# Designing a minibinder for TTE2621

The target is the UPF0735 ACT domain-containing protein TTE2621 from Clostridia.

Target sequence: MGEDGKLYIVREEILSDSIKKTIKVKELLESGKAKTINEAVKQVGISRSAFYKYRDYVFPFSKFSKGKIITFSMVLEHMPGVLSSILDVVAKERGNVVTINQSIPSMGVASVTISIDTQYMEISIEDFIEELSKQPGVRKIEVLGE

Starting binder: GEEQLSLSKFERDGKIYNRLELFEIDENGNKKLLGSLEFPVPPEVQEKASKPRQLSFAFEILAVSPEAVDVEIFYKVGGEKYTQKIRLKRQ

The predicted pose of the binder on its target:
């Protein structure tokens, strides 16, 4: 019935032309820039048969990060630059901050909740959280969900 | 109760605004609004972004007093950083 579906992450540069085009077709359909498969394959320059050959086997990396609003909670040291450095990581990874809630600091720490639109992030949520946890002044971090 | 400062962005008439709110949260998790301010992002930021998702933002609390909370808002858009200082008066 189902074969094992080991998944691998590879850089675009080594993908065959047909695989790159298959991903482009899926992106056109997802964004609505093409309304039918026939339109999309013609725009990209790939045959329908080649598209169907790869369609269910290759995915843009962004599919594994939710294209949703993700909320996470942090306990931060209340020091100049701590929250700003977190912003730098979010921006570097193409996260878009929607809302920031911060408690008034007590005993040198503050609770911060950030909601991020992850639509354009290429890194996994797990790797993103790990990167944030390594920033100076981050005492605790966890995902609360959407 | 515990006080919490909330910053969010919204769009009105093609411009990006901030909404900065101060809440008091009681034992049951109920929020009471203690102060609110809506204001546009700086003109320099407006020129580089037409949608809230095109910019990153954060803030730092500079001072807390019985009268107000002072914050510095940071924006990053197009690889450049901008700042804006805001005083939110308690009501």
């Amino acid at each position: 019935m189902g074969e094992d579906g080991k998944l691998y992450i590879v850089r675009e540069e080594i993908l065959s032309d047909s695989i790159k085009k298959t991903i482009k077709v899926k992106e056109l359909l997802e964004s609505g820039k093409a309304k039918t498969i026939n339109e999309a394959v013609k725009q990209v320059g790939i045959s329908r048969s080649a598209f169907y050959k790869y369609r269910d086997y290759v995915f843009p990396f962004s599919k594994f990060s939710k294209g949703k609003i993700i909320t996470f909670s942090m306990v931060l040291e209340h020091m100049p630059g701590v929250l700003s450095s977190i912003l730098d990581v979010v921006a570097k990874e193409r996260g878009n901050v929607v809302t920031i809630n911060q408690s008034i600091p007590s005993m040198g720490v503050a609770s911060v909740t950030i909601s991020i639109d992850t639509q354009y992030m290429e890194i996994s949520i797990e790797d993103f959280i790990e990167e944030l946890s390594k920033q100076p002044g981050v005492r605790k971090i966890e995902v609360l969900g959407e | 109760g515990e006080e919490q400062l909330s910053l969010s962005k919204f769009e009105r008439d093609g411009k990006i605004y901030n909404r900065l709110e101060l809440f008091e949260i009681d034992e049951n998790g109920n929020k009471k609004l203690l102060g609110s301010l809506e204001f546009p992002v700086p003109p320099e930021v407006q020129e580089k972004a037409s949608k809230p998702r095109q910019l990153s933002f954060a803030f730092e609390i500079l001072a807390v007093s019985p009268e107000a909370v002072d914050v510095e808002i940071f924006y990053k858009v197009g690889g450049e950083k901008y700042t804006q200082k805001i005083r939110l008066k308690r009501q």

All structures and effects described here come from computation, not experiment.

## Mutant 1

Q: Assume Gln4Met and Gln54Asp are introduced into the binder. Is binding predicted to drop?

A: No, it's predicted to rise. On the binder's first strand, Met4 lies against target Asn101 as glutamine did, while loop residue 54 has no lasting target contact in either form. Binder Lys9, Leu55 and Ser56 gain hydrogen bonds to target Asn96 and Val97. Neither substitution can be credited alone, and both carry forward.

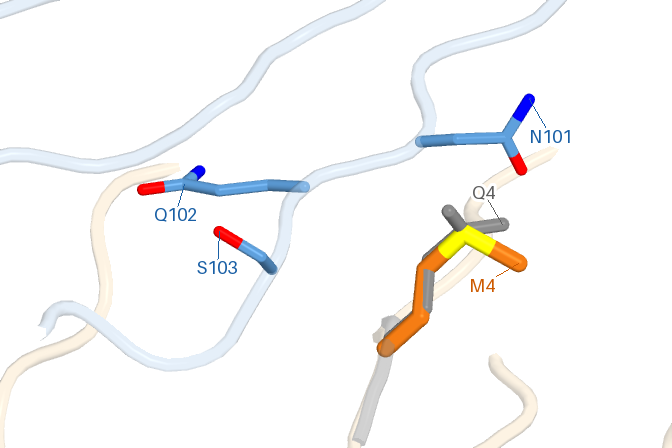
Gln4Met near target Asn101, Gln102 and Ser103, with the old side chain gray, the new one orange and target residues blue. In every panel, a dashed line is a polar contact in that particular model; only those that persist from model to model count as bonds in the text.

## Mutant 2

Q: Do Glu3Ala, Leu7Glu and Ala58Ile together improve predicted binding, or are they a liability?

A: They're a predicted liability. Binder positions 3 and 7 keep their backbone pairing with target Ile104 and Ile100, but Glu7 brings a charge near hydrophobic Ile100. On the fourth strand, Ile58 reaches more target surface, adding Ile86 and Ile100, yet binder residues 53, 55 and 56 lose hydrogen bonds. The extra bulk may shift the fit.

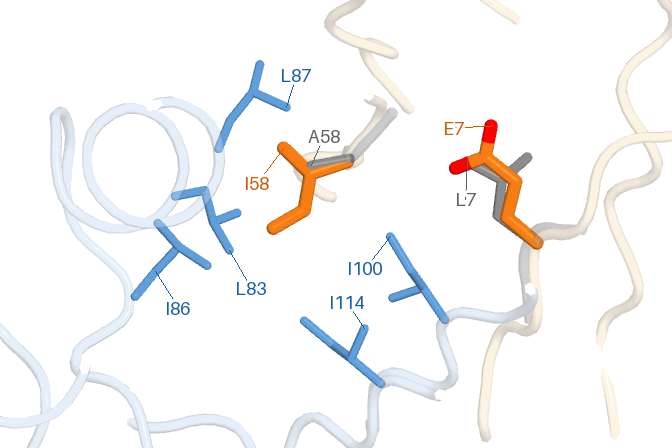
Ala58Ile and Leu7Glu with target Leu83, Ile86, Leu87 and Ile100.

## Mutant 3

Q: Sort Ser6Tyr with Leu7Tyr and Phe59Ser into one of three bins: stronger, weaker or unchanged predicted binding.

A: Much weaker, by prediction. Binder Phe59 covered target Ile100 and Gln102, whereas serine offers only a hydrogen bond to Gln102. Tyr6 gives up a hydrogen bond to target Asn101. Tyr7 does touch target Ile100, but probably cannot replace the lost aromatic cover.

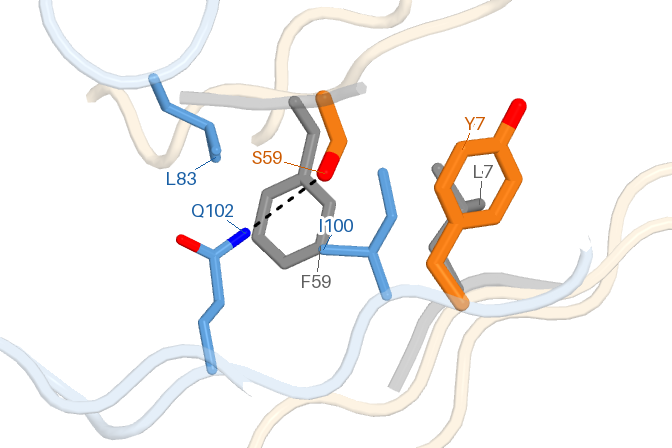
Leu7Tyr and Phe59Ser with target Leu83, Ile100 and Gln102.

## Mutant 4

Q: Suppose we make Leu22Met and Arg53His. Is binding predicted to drop?

A: No, it's predicted to stay about level, so neither is kept. Binder Leu22 only grazed the target. In the loop, Arg53 had a salt bridge to target Asp117 and hydrogen bonds to Asn96 and Gln119. His53 instead rests against target Asn96 and Tyr120, which may compensate.

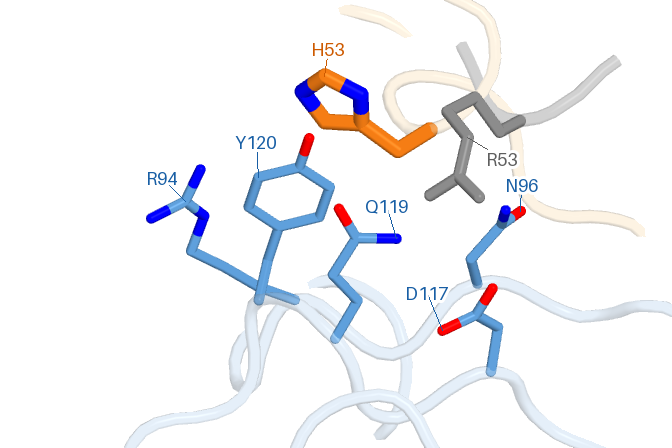
Arg53His with target Asn96, Asp117, Gln119 and Tyr120.

## Mutant 5

Q: Does Arg53Leu improve predicted binding, or is it a liability?

A: It's a predicted liability. Leucine gives up the same polar contacts as histidine did, but touches only target Asn96, missing Tyr120. A purely hydrocarbon side chain seems a poorer match for this largely polar patch.

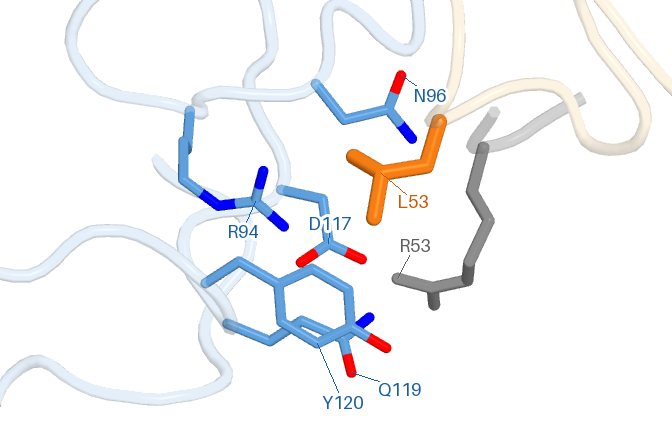
Arg53Leu with target Asn96, Asp117, Gln119 and Tyr120.

## Mutant 6

Q: Where does Met4Arg with Leu55Met and Ser56Gly belong: stronger, weaker or unchanged?

A: Stronger predicted binding, and all three carry forward. Binder Met4 merely touched target Asn101. Arginine, long and rich in hydrogen-bond donors, bonds to target Asn101 and Ser111 and lies along Gln102 and Ser103. Met55 keeps the backbone bond to target Asn96, while Gly56 loses the bond to Val97. Arg4 is the likeliest contributor, though it is not tested alone.

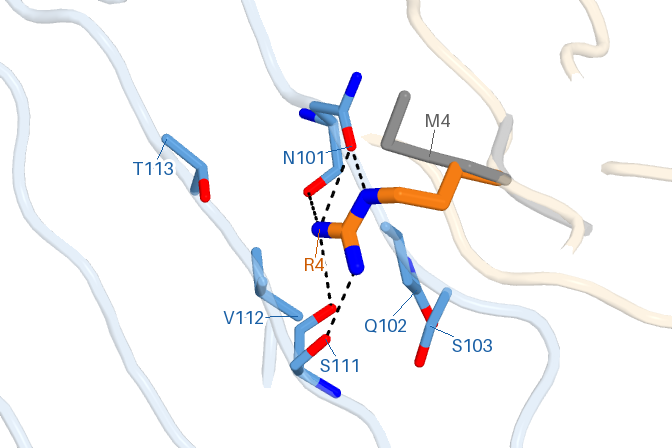
Met4Arg with target Asn101, Gln102, Ser103 and Ser111.

## Mutant 7

Q: Assume Ser6Leu, Ala58Asn and Ile61Asn are introduced. Is binding predicted to drop?

A: Yes, it's predicted to drop sharply. Binder Ile61 nestled against target Gln102 and Ile104, and asparagine holds neither. Asn58 loses target Leu83 and leaves a polar amide against Leu87. Leu6 gains contact with target Asn101, but the two asparagines probably suit their hydrophobic surroundings poorly.

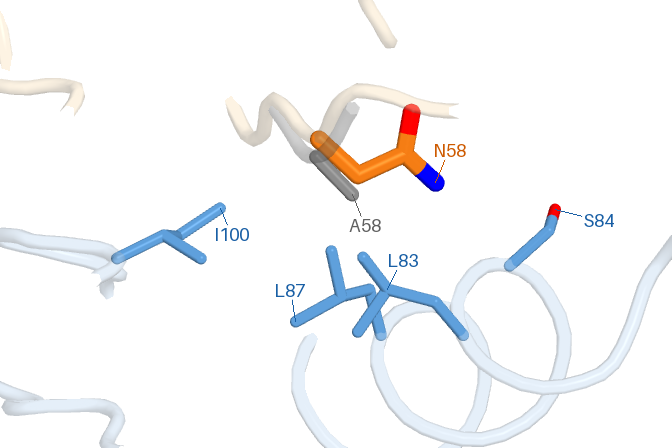
Ala58Asn with target Leu83, Ser84, Leu87 and Ile100.

## Mutant 8

Q: Does Gly56Ser improve predicted binding, or is it a liability?

A: It improves predicted binding, and this mutant becomes the best design so far. Binder Gly56 only brushed the target. The restored serine touches target Asn96 and hydrogen-bonds to the Val97 backbone, and it may also steady the fourth strand. This suggests that mutant 6 advanced despite its glycine.

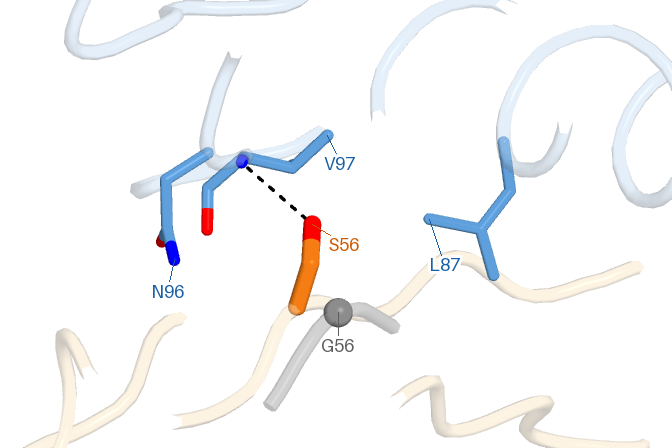
Gly56Ser with target Leu87, Asn96 and Val97.

## Mutant 9

Q: Sort Lys76Ala by predicted binding: stronger, weaker or no change.

A: Essentially no predicted change, so lysine stays. From the binder's fifth strand, Lys76 touched target Leu87 and Ala91 and formed a salt bridge with Asp88. Alanine retains only the Leu87 contact. The bridge appears dispensable, perhaps because water competes for both charges.

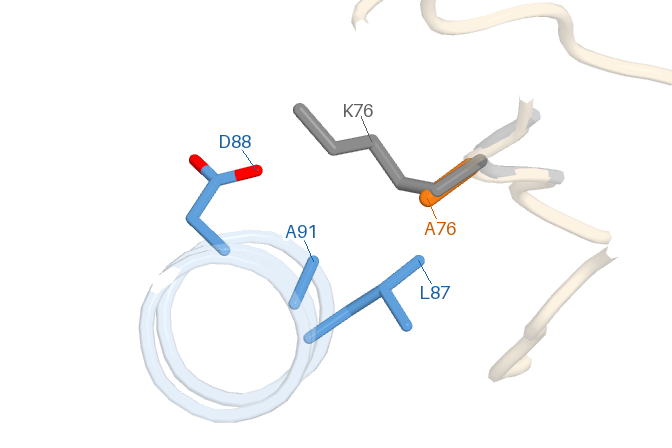
Lys76Ala with target Leu87, Asp88 and Ala91.

## Mutant 10

Q: Suppose Ala58Phe and Lys76Val go in together. Is binding predicted to drop?

A: Yes, a steep drop is predicted. Val76 loses hold of the target, while Phe58 adds target Ser84 to its Leu87 contact, and binder Glu60 loses target Pro80 and a bond to Gly81. Since alanine was tolerated at 76, suspicion falls on the large ring crowding the target helix, although valine is not tested alone.

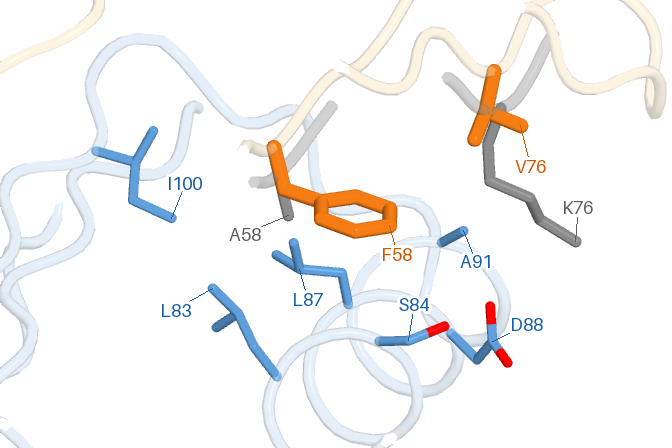
Ala58Phe and Lys76Val with target Ser84, Leu87, Asp88 and Ala91.

## Mutant 11

Q: Do Leu5Ile and Lys9Arg improve predicted binding, or are they a liability?

A: They're a large predicted liability, conservative as they look. Binder Ile5 still pairs with the backbone of target Gln102, and Arg9 still bonds to target Asn96 and Val97. Elsewhere, binder Glu3 loses its pairing with target Ile104, but the contacts do not really explain so large an effect.

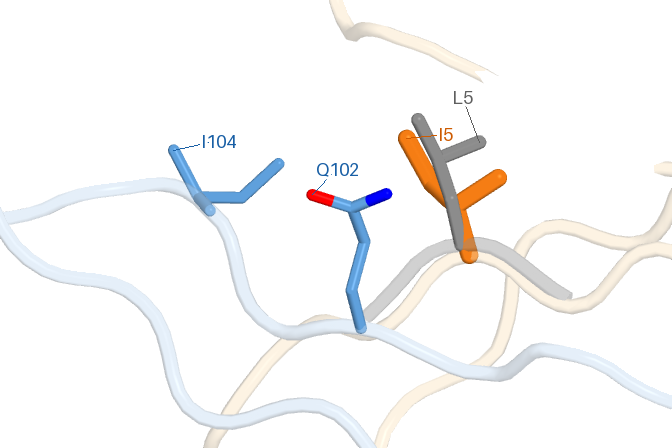
Leu5Ile with target Gln102 and Ile104.

## Mutant 12

Q: Which bin takes Arg53Val with Val64Leu: stronger, weaker or unchanged?

A: Much weaker predicted binding. Binder Leu64 touches target Ile104 just as valine did. Val53 touches target Asn96 but loses the backbone bond to it, as does nearby binder Met55. This echoes leucine at 53, though position 64 may share the cost.

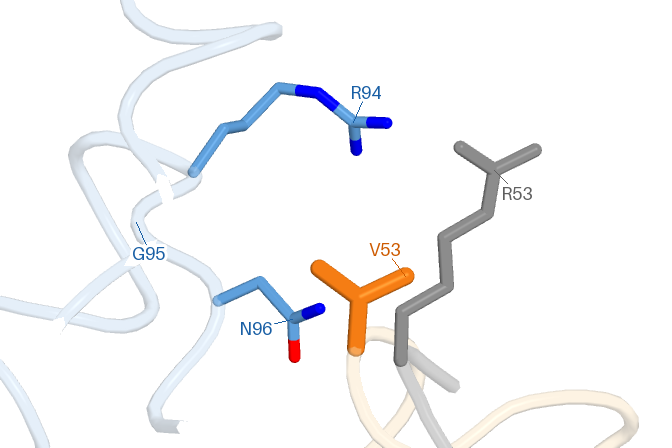
Arg53Val with target Arg94, Gly95 and Asn96, the old binder overlaid on the new pose.

## Mutant 13

Q: Assume Glu3Arg, Glu60Val and Phe74Tyr are introduced. Is binding predicted to drop?

A: Yes, it's predicted to drop a long way. Binder Glu60 hydrogen-bonded to the target backbone from Gly81 through Ser84, at the start of a helix, where free amide groups welcome a carboxylate. Valine cannot do this, which is probably the main cost. Tyr74 also loses contact with target Ser84, while Arg3 keeps the pairing with target Ile104.

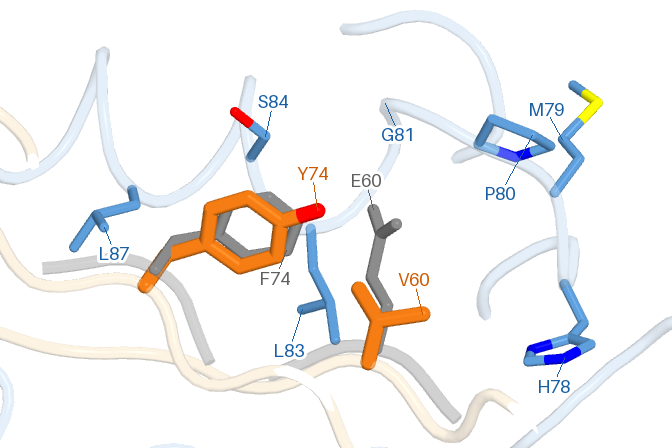
Glu60Val and Phe74Tyr with target Pro80, Gly81, Leu83 and Ser84.

## Mutant 14

Q: Do Leu5Phe and Lys81Leu help predicted binding, or are they a liability?

A: They're a serious predicted liability. On the binder's sixth strand, Lys81 hydrogen-bonded to target Ser84 and bridged to Asp88, and leucine can do neither. Phe5 reaches target Ile104, but binder Glu3 and Lys9 lose their hydrogen bonds, so the ring may unsettle the first strand.

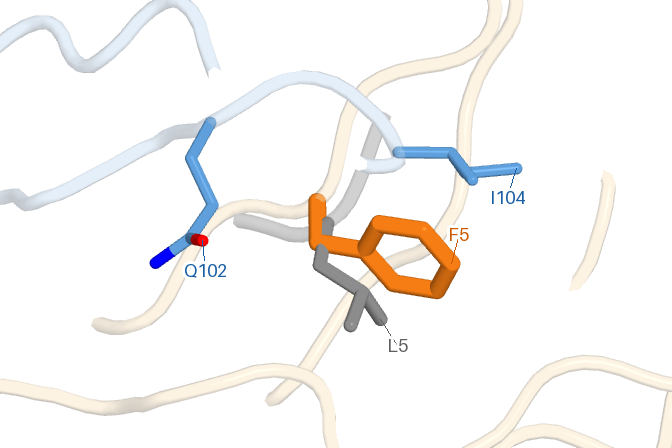
Leu5Phe with target Gln102 and Ile104.

## Mutant 15

Q: Sort Lys9Met with Phe57Thr by predicted binding: stronger, weaker or no change.

A: Far weaker, by prediction. Binder Met9 lacks the amino group with which lysine bonded to target Asn96 and Val97. Thr57, smaller and more polar than phenylalanine, no longer covers target Val97 and Val98. Either loss could loosen this end of the target strand.

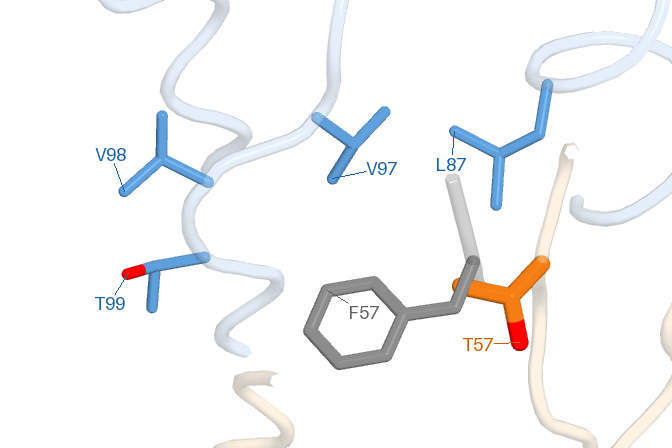
Phe57Thr with target Leu87, Val97, Val98 and Thr99.

## Mutant 16

Q: Suppose we introduce Ser56Leu and Glu60Ser. Is binding predicted to drop?

A: Yes, it's predicted to drop. Binder Leu56 reaches target Val90 and Ala91 but forfeits the hydrogen bond to Val97. Ser60, although polar, appears too short to cap the target helix as glutamate did. The added hydrophobic contact does not seem to repay these losses.

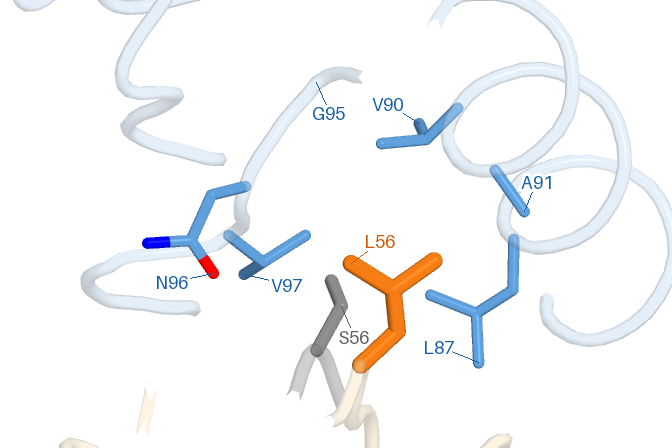
Ser56Leu with target Val90, Ala91, Asn96 and Val97.

## Mutant 17

Q: Do Lys9Gln, Arg53Gln and Ile61Val improve predicted binding, or are they a liability?

A: They're a major predicted liability. Binder Gln9 fails to keep lysine's bonds to target Asn96 and Val97, so polarity alone seems insufficient. Gln53 preserves its backbone bond to target Asn96. The shorter Val61 trades target Gln102 and Ile104 for Pro105 and a backbone bond to His78. Positions 9 and 61 are the likelier causes.

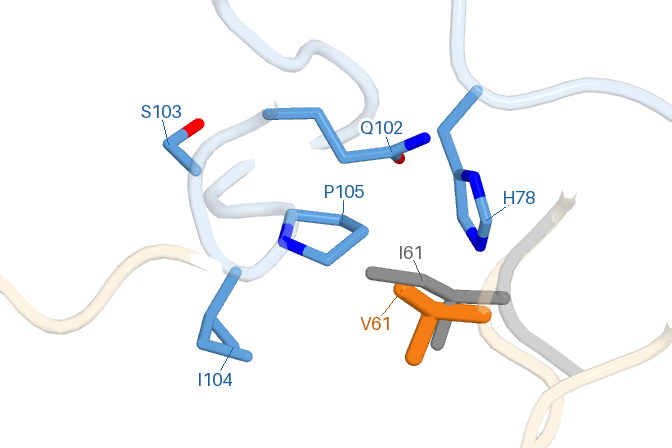
Ile61Val with target His78, Gln102, Ile104 and Pro105.

## Mutant 18

Q: Which bin takes Leu5Ser with Lys9Met and Ser56His: stronger, weaker or unchanged?

A: Much weaker predicted binding. Binder Ser5 keeps its backbone pairing with target Gln102, but Met9 again loses lysine's hydrogen bonds. His56 touches target Leu87 and Ala91 and bonds to Gly95 instead of Val97. With both side-chain links to that Val97 backbone gone, the strand is probably less well anchored.

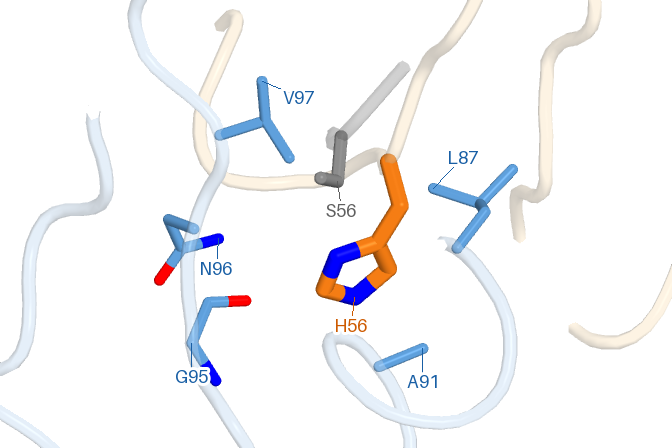
Ser56His with target Leu87, Ala91, Gly95 and Val97.

## What this target wants

The best design overall is mutant 8, predicted to bind far better than the starting binder through a confidently modelled interface. It carries Gln4Arg, Gln54Asp and Leu55Met.

Final binder: GEERLSLSKFERDGKIYNRLELFEIDENGNKKLLGSLEFPVPPEVQEKASKPRDMSFAFEILAVSPEAVDVEIFYKVGGEKYTQKIRLKRQ

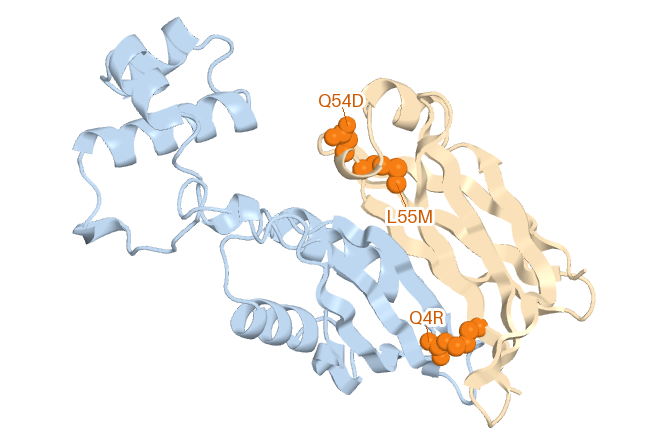
The final complex, with the target pale blue, the binder pale orange and side chains that differ from the start as orange spheres.

The predictions favor a binder strand that pairs through residues 3, 5 and 7 with target Ile104, Gln102 and Ile100. Along it they favor long hydrogen-bond donors: Arg4 for target Asn101 and Ser111, and Lys9 for target Asn96 and Val97. On the binder's fourth strand they favor a small hydroxyl at 56, alanine at 58 against target Leu87, hydrophobic cover from Phe57, Phe59 and Ile61, and the Glu60 carboxylate at the start of the target helix. Binder Lys81 looks worth keeping, whereas the Lys76 salt bridge appears optional.

The models disfavor aliphatic side chains at binder position 53, glycine at 56, anything larger than alanine at 58, and replacing Leu5, Lys9 or Glu60. Only the preferences at 53 and 56 have support from single substitutions, so the rest are inferences from combined changes.